# Designing a minibinder against MazF

The target is the endoribonuclease MazF from Bacillota: MVLQYNSANRTSPNTLVAPITHTTSTLPIVVPIVEKKDSSGKLILDGNVLLGNITCVSKARLSDYITDLSADEMKAVDKAISLSLGINHHYQTLQNMYADKLQYIEKLKNNRTLLQTDLDSKQQQLDKFQELLDTYHFSDIQILADFLVKSQKEM

The starting minibinder is: GKRSIWVLKNSLPFLLSVARANGIENPSYKRVDGEVVVYSDDDDDDSLRFLSRDDSDDLDVVVVRD

Folding the sequences together gives this model.
């Protein structure tokens, strides 16, 4: 399984990086990261990612992998990158379309459940009718209908 | 894709350029308690602090383009 999408990185000697600072900020292009600790509980890393300061560097300067961002941190970083590059409107449109599709899926699941309940109820009624036909020796519903019509004329 | 944190070697020039982009004029640096503090002599409130790996000029960065 490919753990990282990297087609442009495979052919380029350079990559894009953003610095991590301990200086606090409320700017939307600054993303706090949750404290990262090793197996003994020692703090490895904390701070704030400055997505306004994205810089191109040689891959040869990346020496040691430390950790991955969490799913929530990646989401916040992706949003901050799009804000920094001025493409947030397009990203927001895609997110809204995805949310609308999830809501529609839930509606369809609910409708399917209601239809299944109705089918089960109708099948239960049909089973009861078949029991009655078997009990009184009618072979189908038309024979019962003919009997009922005849019974009304004799009244 | 995933985004990851790596050590960037020889990061001091990068830190100075980040400081300039954030309005710190004529930035200087010093090491305090395991951090590199980039500051301007002209403005006491204007500084950036970065975690230092030991005594090296290396800095932790997020790889934006994976």
């Amino acid at each position: 399984m490919v753990l990282q999408y990297n087609s442009a990185n495979r052919t380029s000697p350079n990559t894009l990086v953003a610095p991590i600072t301990h200086t606090t900020s409320t700017l939307p292009i600054v993303v706090p990261i949750v404290e990262k600790k090793d197996s003994s509980g020692k703090l490895i890393l904390d701070g704030n990612v400055l997505l306004g300061n994205i810089t191109c560097v040689s891959k040869a300067r990346l020496s040691d992998y430390i950790t991955d961002l969490s799913a929530d941190e990646m989401k916040a970083v992706d949003k901050a990158i799009s804000l920094s590059l001025g493409i947030n409107h397009h990203y927001q449109t895609l997110q809204n379309m995805y949310a609308d599709k999830l809501q529609y899926i839930e509606k369809l699941k609910n409708n399917r459940t209601l239809l299944q309940t109705d089918l089960d109820s109708k099948q239960q009624q049909l089973d009861k009718f078949q029991e009655l036909l078997d009990t009184y020796h009618f072979s189908d519903i038309q024979i019962l209908a003919d009997f009922l019509v005849k019974s009304q004329k004799e009244m | 894709g995933k985004r990851s944190i790596w050590v960037l070697k020889n990061s001091l020039p990068f830190l100075l350029s980040v400081a300039r982009a954030n309005g710190i004029e004529n930035p200087s640096y010093k090491r305090v308690d395991g951090e590199v503090v980039v500051y301007s002599d002209d403005d006491d409130d204007d500084s950036l602090r970065f975690l230092s790996r030991d005594d090296s000029d290396d800095l932790d960065v997020v790889v934006v383009r994976d």

Every structure and outcome here is a model's prediction, plausible but never checked by measurement.

1. The first mutant is V7I, in binder strand 1, where valine pairs its backbone with target S63 and D64 and touches D64 and I66. It would seem that V7I leaves predicted affinity where it was. Isoleucine keeps the same partners, so its extra carbon apparently adds little. The starting design remains the incumbent, the best so far.

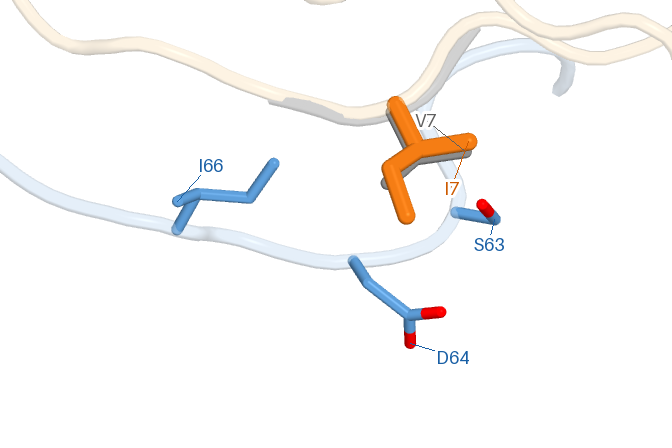
V7I beside target S63, D64 and I66, with the old side chain gray, the new one orange and target residues blue. In every panel, a dashed line is a polar contact in that particular model; only those that persist from model to model count as bonds in the text.

2. R3Y/D60K changes a loop arginine that touches target L69 and M74 and forms a salt bridge with D78, and a strand 5 aspartate lying against target L45 and I66. Here is the call: predicted binding is up. Y3 hydrogen-bonds to D78 and also reaches V77, while K60 hydrogen-bonds to the target's I44 backbone, which binder R53 releases. Tyrosine plausibly suits a greasy patch with an acidic edge, though either swap could be responsible. This becomes the incumbent.

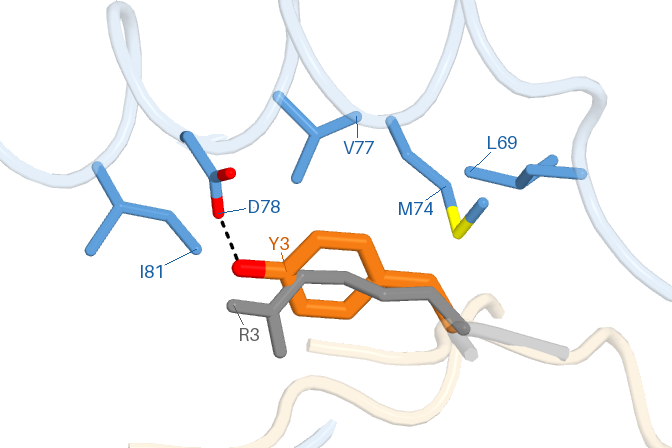
R3Y among target L69, M74, V77, D78 and I81.

3. I5K alters a strand 1 residue that nestles among target I20, L45, I66, T67 and L69, its backbone paired with I66 and T67. This mutant falls far below the incumbent in modelled binding. No reliable bound arrangement emerges, probably because burying a charge among hydrophobic side chains is costly.

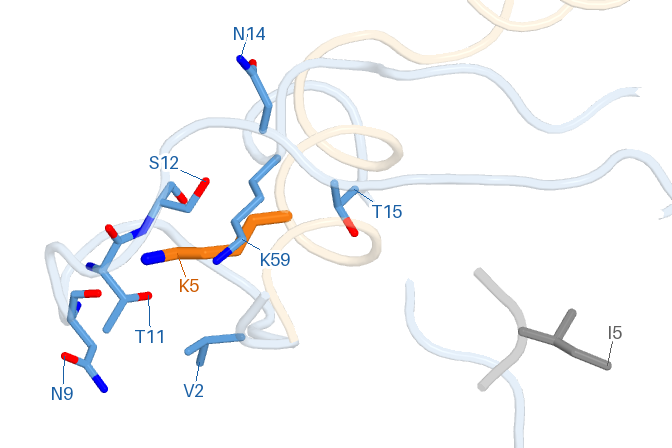
I5K overlaid on the incumbent's pose, with target residues including N9, T11, T15 and K59.

4. I5H/E35T changes the same isoleucine, plus a strand 3 glutamate that hydrogen-bonds to target H22. The pair would seem to leave predicted affinity much lower. Again the model cannot place the binder with confidence. A polar ring may suit the hydrophobic site as poorly as lysine does, but the E35 swap could also contribute.

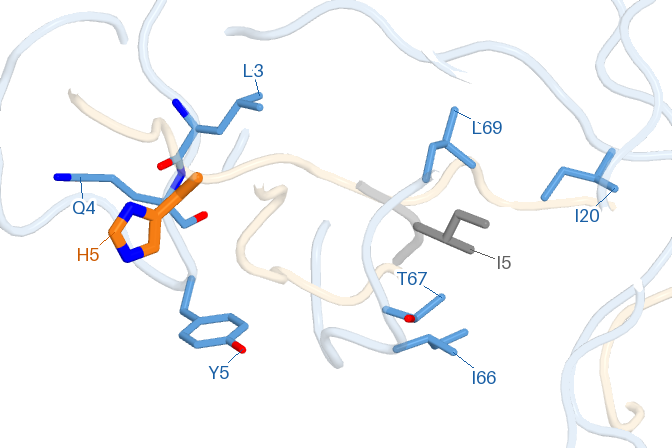
I5H overlaid on the incumbent's pose, near target I20, I66, T67 and L69.

5. In S11A/S47Y/L51F, the serines only graze target R61 and T23, respectively, while binder L51 in strand 4 pairs with the target's I20 backbone and touches I20, H22 and L45. The computed call is that binding is down. A11 and Y47 stay peripheral, and F51 gains target D46 but loses I20 altogether. The bulky ring may disturb strand pairing, although it is not tested alone.

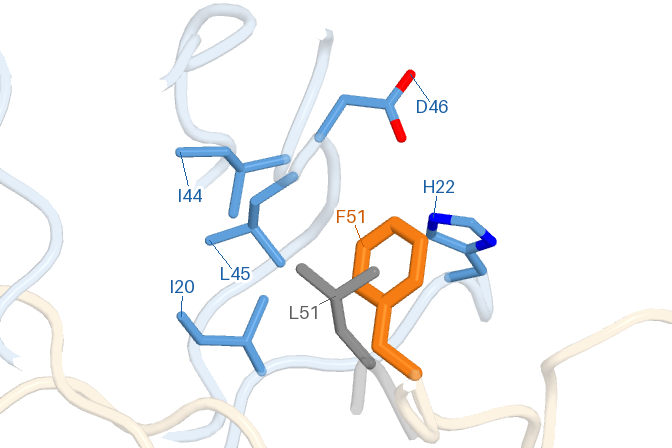
L51F with target I20, H22, L45 and D46.

6. V64W sits in the binder's last loop, where valine pairs with the target's L16 backbone and touches L16 and I81. This mutant roughly matches the incumbent in predicted binding. Tryptophan spreads onto target V17, A18, L51 and I54, while binder K2 shifts its salt bridge from target D68 to D78. There is evidently room here, but wider contact brings no clear benefit, and V64 stays.

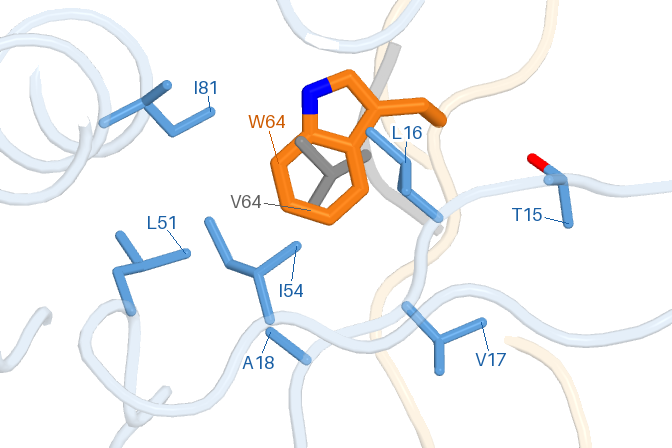
V64W amid target L16, V17, A18, L51, I54 and I81.

7. V63I changes a strand 5 valine resting against target T15 and L62. Predicted affinity would seem to stay where it was. Isoleucine keeps L62 and loses T15, suggesting that the latter contact matters little. The swap is not kept.

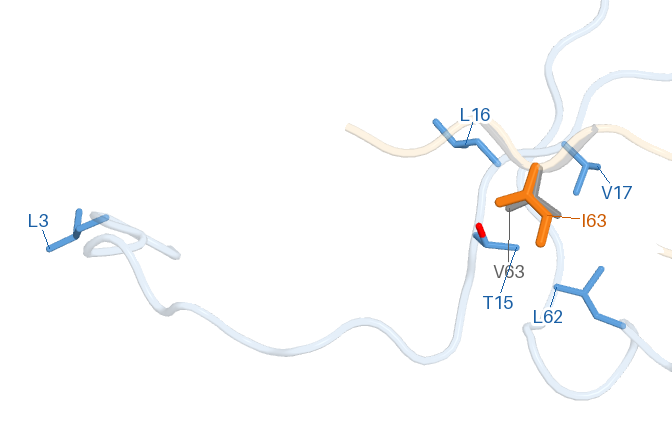
V63I near target T15, L16, V17 and L62.

8. V64L returns to the valine beside target L16 and I81. This time the call is that modelled binding is up. Leucine keeps those contacts and extends to target I54. Since tryptophan also reaches I54 without a gain, the likely advantage is how well a medium aliphatic chain fits this hydrophobic patch. The mutant becomes the incumbent.

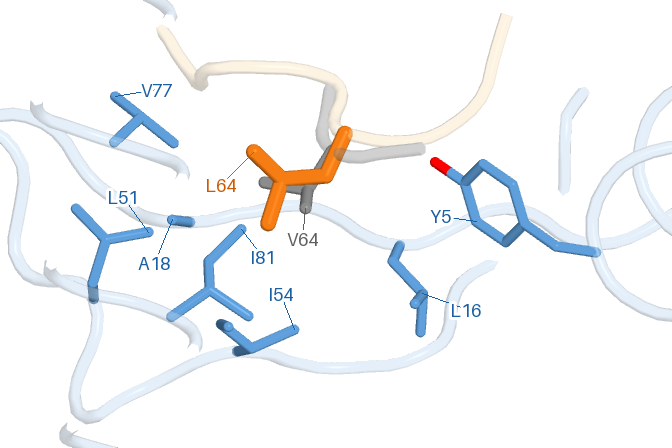
V64L with target L16, I54 and I81, the old binder overlaid on the new pose.

9. S4Q lengthens a strand 1 serine that touches target Y65. The mutant is predicted to perform about as well as the incumbent. Glutamine adds a hydrogen bond to target D68, which may do little more than replace bonds to water. The incumbent stands.

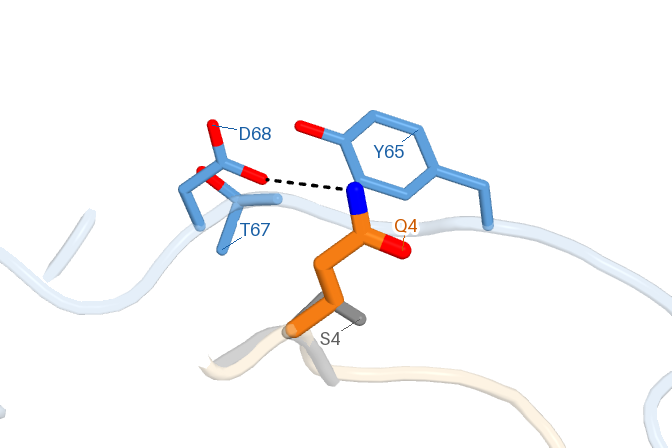
S4Q beside target Y65, T67 and D68.

10. S4Q/I5V/V32E combines that swap with changes at the isoleucine among target I20, L45, I66 and L69, and at a strand 2 valine with no lasting target contact. Together they would seem to leave predicted affinity higher. Q4 touches only Y65, E32 stays off the interface, and V5 loses L69 but keeps its other partners. Unlike lysine or histidine, valine preserves a hydrophobic, strand-favoring side chain. That may explain why it is tolerated, but the contacts do not explain the gain. All three swaps carry forward.

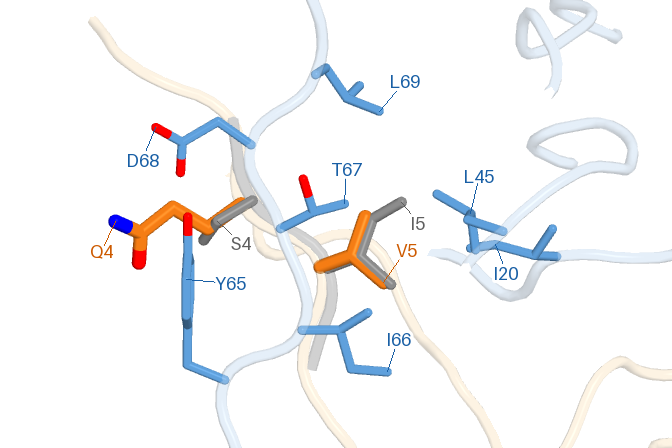
I5V and S4Q with target I20, L45, Y65, I66 and L69.

11. K60D/L64I changes the lysine that hydrogen-bonds to the target's I44 backbone and touches I66, and the leucine against target L16 and I54. The prediction is that binding is down. D60 loses the I44 bond and pairs with the target's I20 backbone, which binder L51 lets go; I64 keeps leucine's partners and touches I81. Either the missing lysine or the altered branching could be the cause, and both old residues stay.

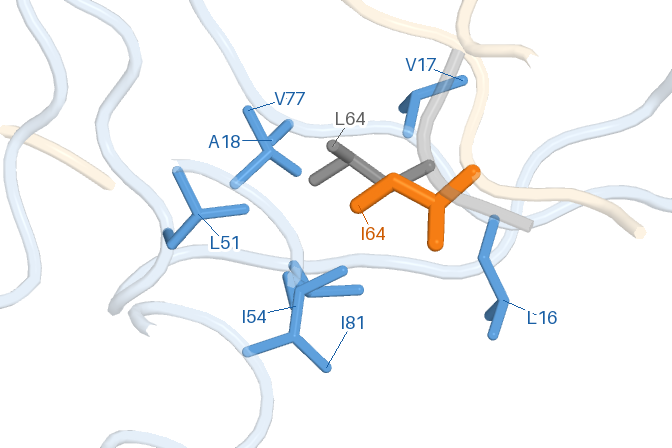
L64I among target L16, L51, I54 and I81.

12. Y3R/F14I replaces the tyrosine on target L69, M74, V77 and D78, and a helix phenylalanine on target V17, P19 and T55. This mutant greatly underperforms the incumbent in computed binding. It has no dependable docked structure. The starting design docks with R3, so suspicion falls on the loss of the F14 ring, or on losing both aromatics together.

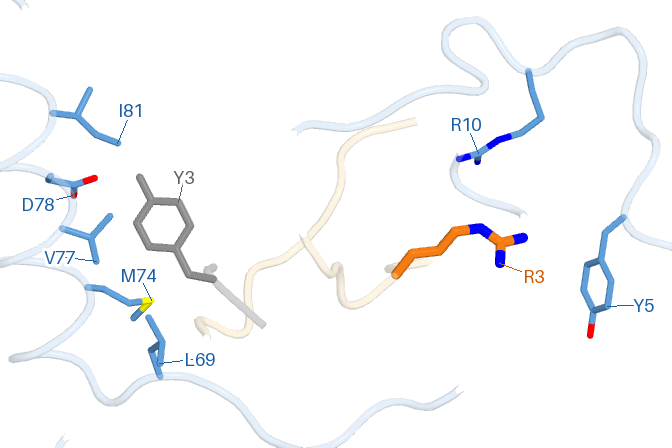
Y3R overlaid on the incumbent's pose, near target L69, M74, V77 and D78.

13. V7I is tried on the present incumbent, whose valine bonds to target S63 and D64 and touches I66. Expected affinity would seem unchanged. Isoleucine keeps the backbone pairing and side-chain partners, dropping only an additional hydrogen bond to S63. The pairing probably matters more than the side chain, and V7 stays.

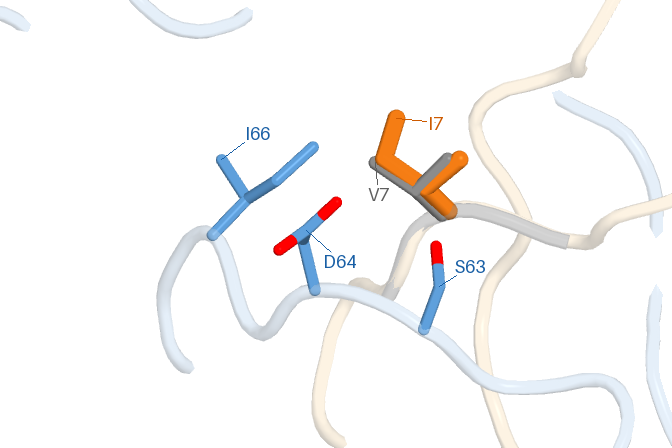
V7I next to target S63, D64 and I66.

14. V7Y/R53D changes that valine and a loop arginine that forms a salt bridge with target D64. The call from the model is that binding is flat. Y7 retains the pairing and I66, while D53 has no stable target contact. The salt bridge looks dispensable, unless tyrosine offsets its loss. Neither swap is kept.

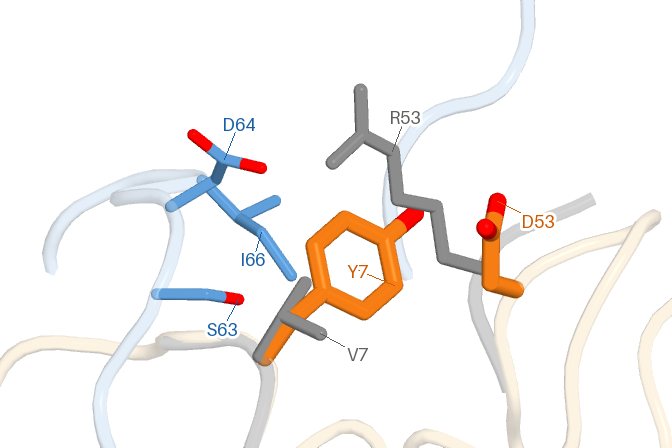
V7Y and R53D with target S63, D64 and I66.

15. K2Q/R49K alters the binder lysine that forms a salt bridge with target D68, and a strand 4 arginine whose backbone bonds to target H22 and T23. The mutant underperforms the incumbent in predicted binding. Q2 touches target M74 instead, and K49 only brushes target T21 to T23. The lost charge pair, the loosened strand or both may be responsible.

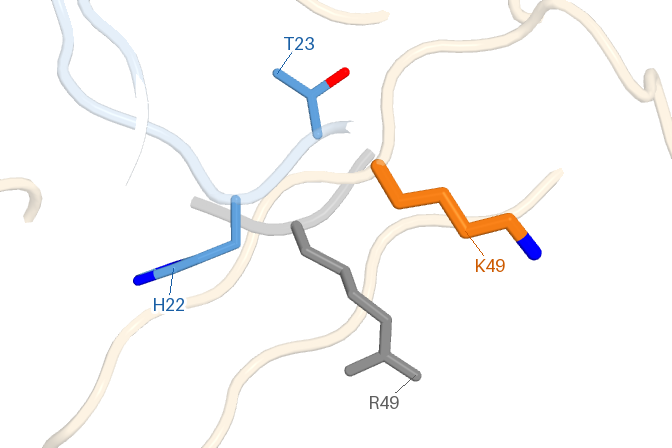
R49K beside target H22 and T23.

16. L8F/R53Q/V62R changes a strand 1 leucine touching target V57 and R61, the arginine paired with target D64, and a strand 5 valine that bonds to the target's A18 backbone and lies among I20, V49 and L69. These swaps would seem to leave predicted affinity far lower. No convincing complex forms. Losing R53 is tolerated in mutant 14, so a long, charged R62 in a hydrophobic site is the likelier cause, though F8 may add crowding.

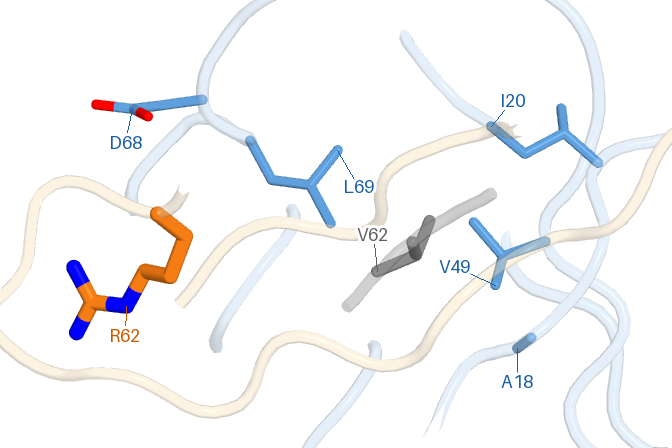
V62R overlaid on the incumbent's pose, among target A18, I20, V49 and L69.

17. V7I/L12I/L48I changes the valine beside target D64 and I66, a helix leucine away from the interface, and a strand 4 leucine touching target T23 and L27. Here the predicted call is that binding is up. I48 trades T23 for T21, I12 stays clear of the target, and binder N22 and K60 gain contacts with target L27 and I20, respectively. V7I alone is neutral, which points toward the other swaps or the combination; isoleucine's preference for strands may help at 48. This becomes the incumbent.

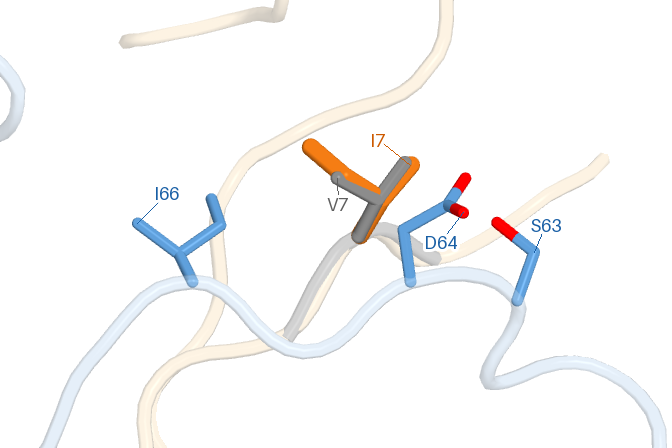
V7I against target S63, D64 and I66.

18. W6Y/L51P/R65S changes a strand 1 tryptophan lying along target L62 to Y65, the leucine paired with the target's I20 backbone, and a loop arginine whose backbone bonds to target T15. This mutant trails the incumbent in modelled binding. Y6 loses S63, S65 leaves the interface, and P51 keeps its side-chain contacts but loses the pairing. Proline has no backbone NH to donate, a plausible cause, though the three effects cannot be separated.

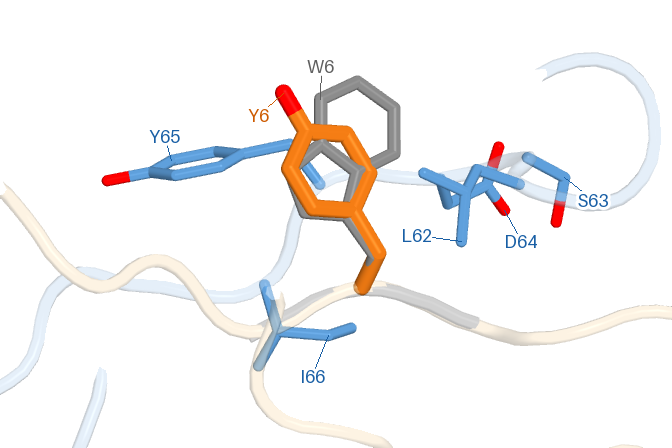
W6Y alongside target L62, S63, D64 and Y65.

The best design is mutant 17, which carries R3Y/S4Q/I5V/V7I/L12I/V32E/L48I/D60K/V64L and is predicted to bind far better than the start, with a confidently modelled interface.

Its sequence is: GKYQVWILKNSIPFLLSVARANGIENPSYKREDGEVVVYSDDDDDDSIRFLSRDDSDDLKVVVLRD

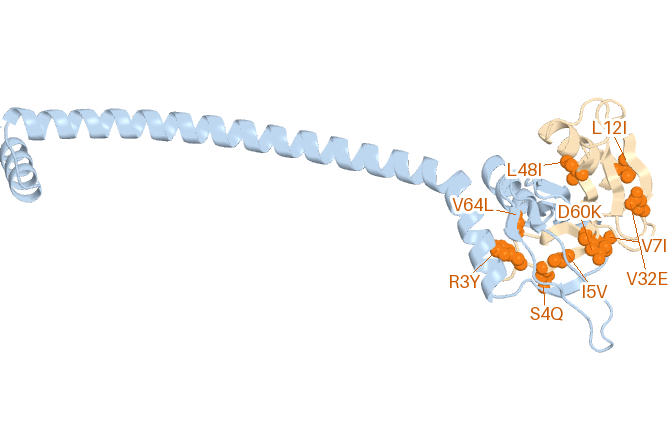
The final complex, with the target pale blue, the binder pale orange and side chains that differ from the start as orange spheres.

The predictions favor a binder that pairs its backbone with two stretches of MazF: binder residues 3 to 9 along target R61 to L69, and binder strands 4 and 5 and residue 64 along target L16 to H22. They favor small aliphatic side chains at binder 5 and 62, around target I20, and leucine at 64, against target L16, I54 and I81. With less certainty, since these positions change only in combination, they favor tyrosine at 3, tryptophan at 6, phenylalanine at 14, isoleucine at 48, leucine at 51, arginine at 49 and lysine at 2 and 60. Binder positions 4, 7, 53 and 63 look tolerant of the swaps tried. The clearest thing to avoid is a charge at 5; mutants with histidine there, arginine at 62, or phenylalanine or proline at 51 are also predicted to bind worse.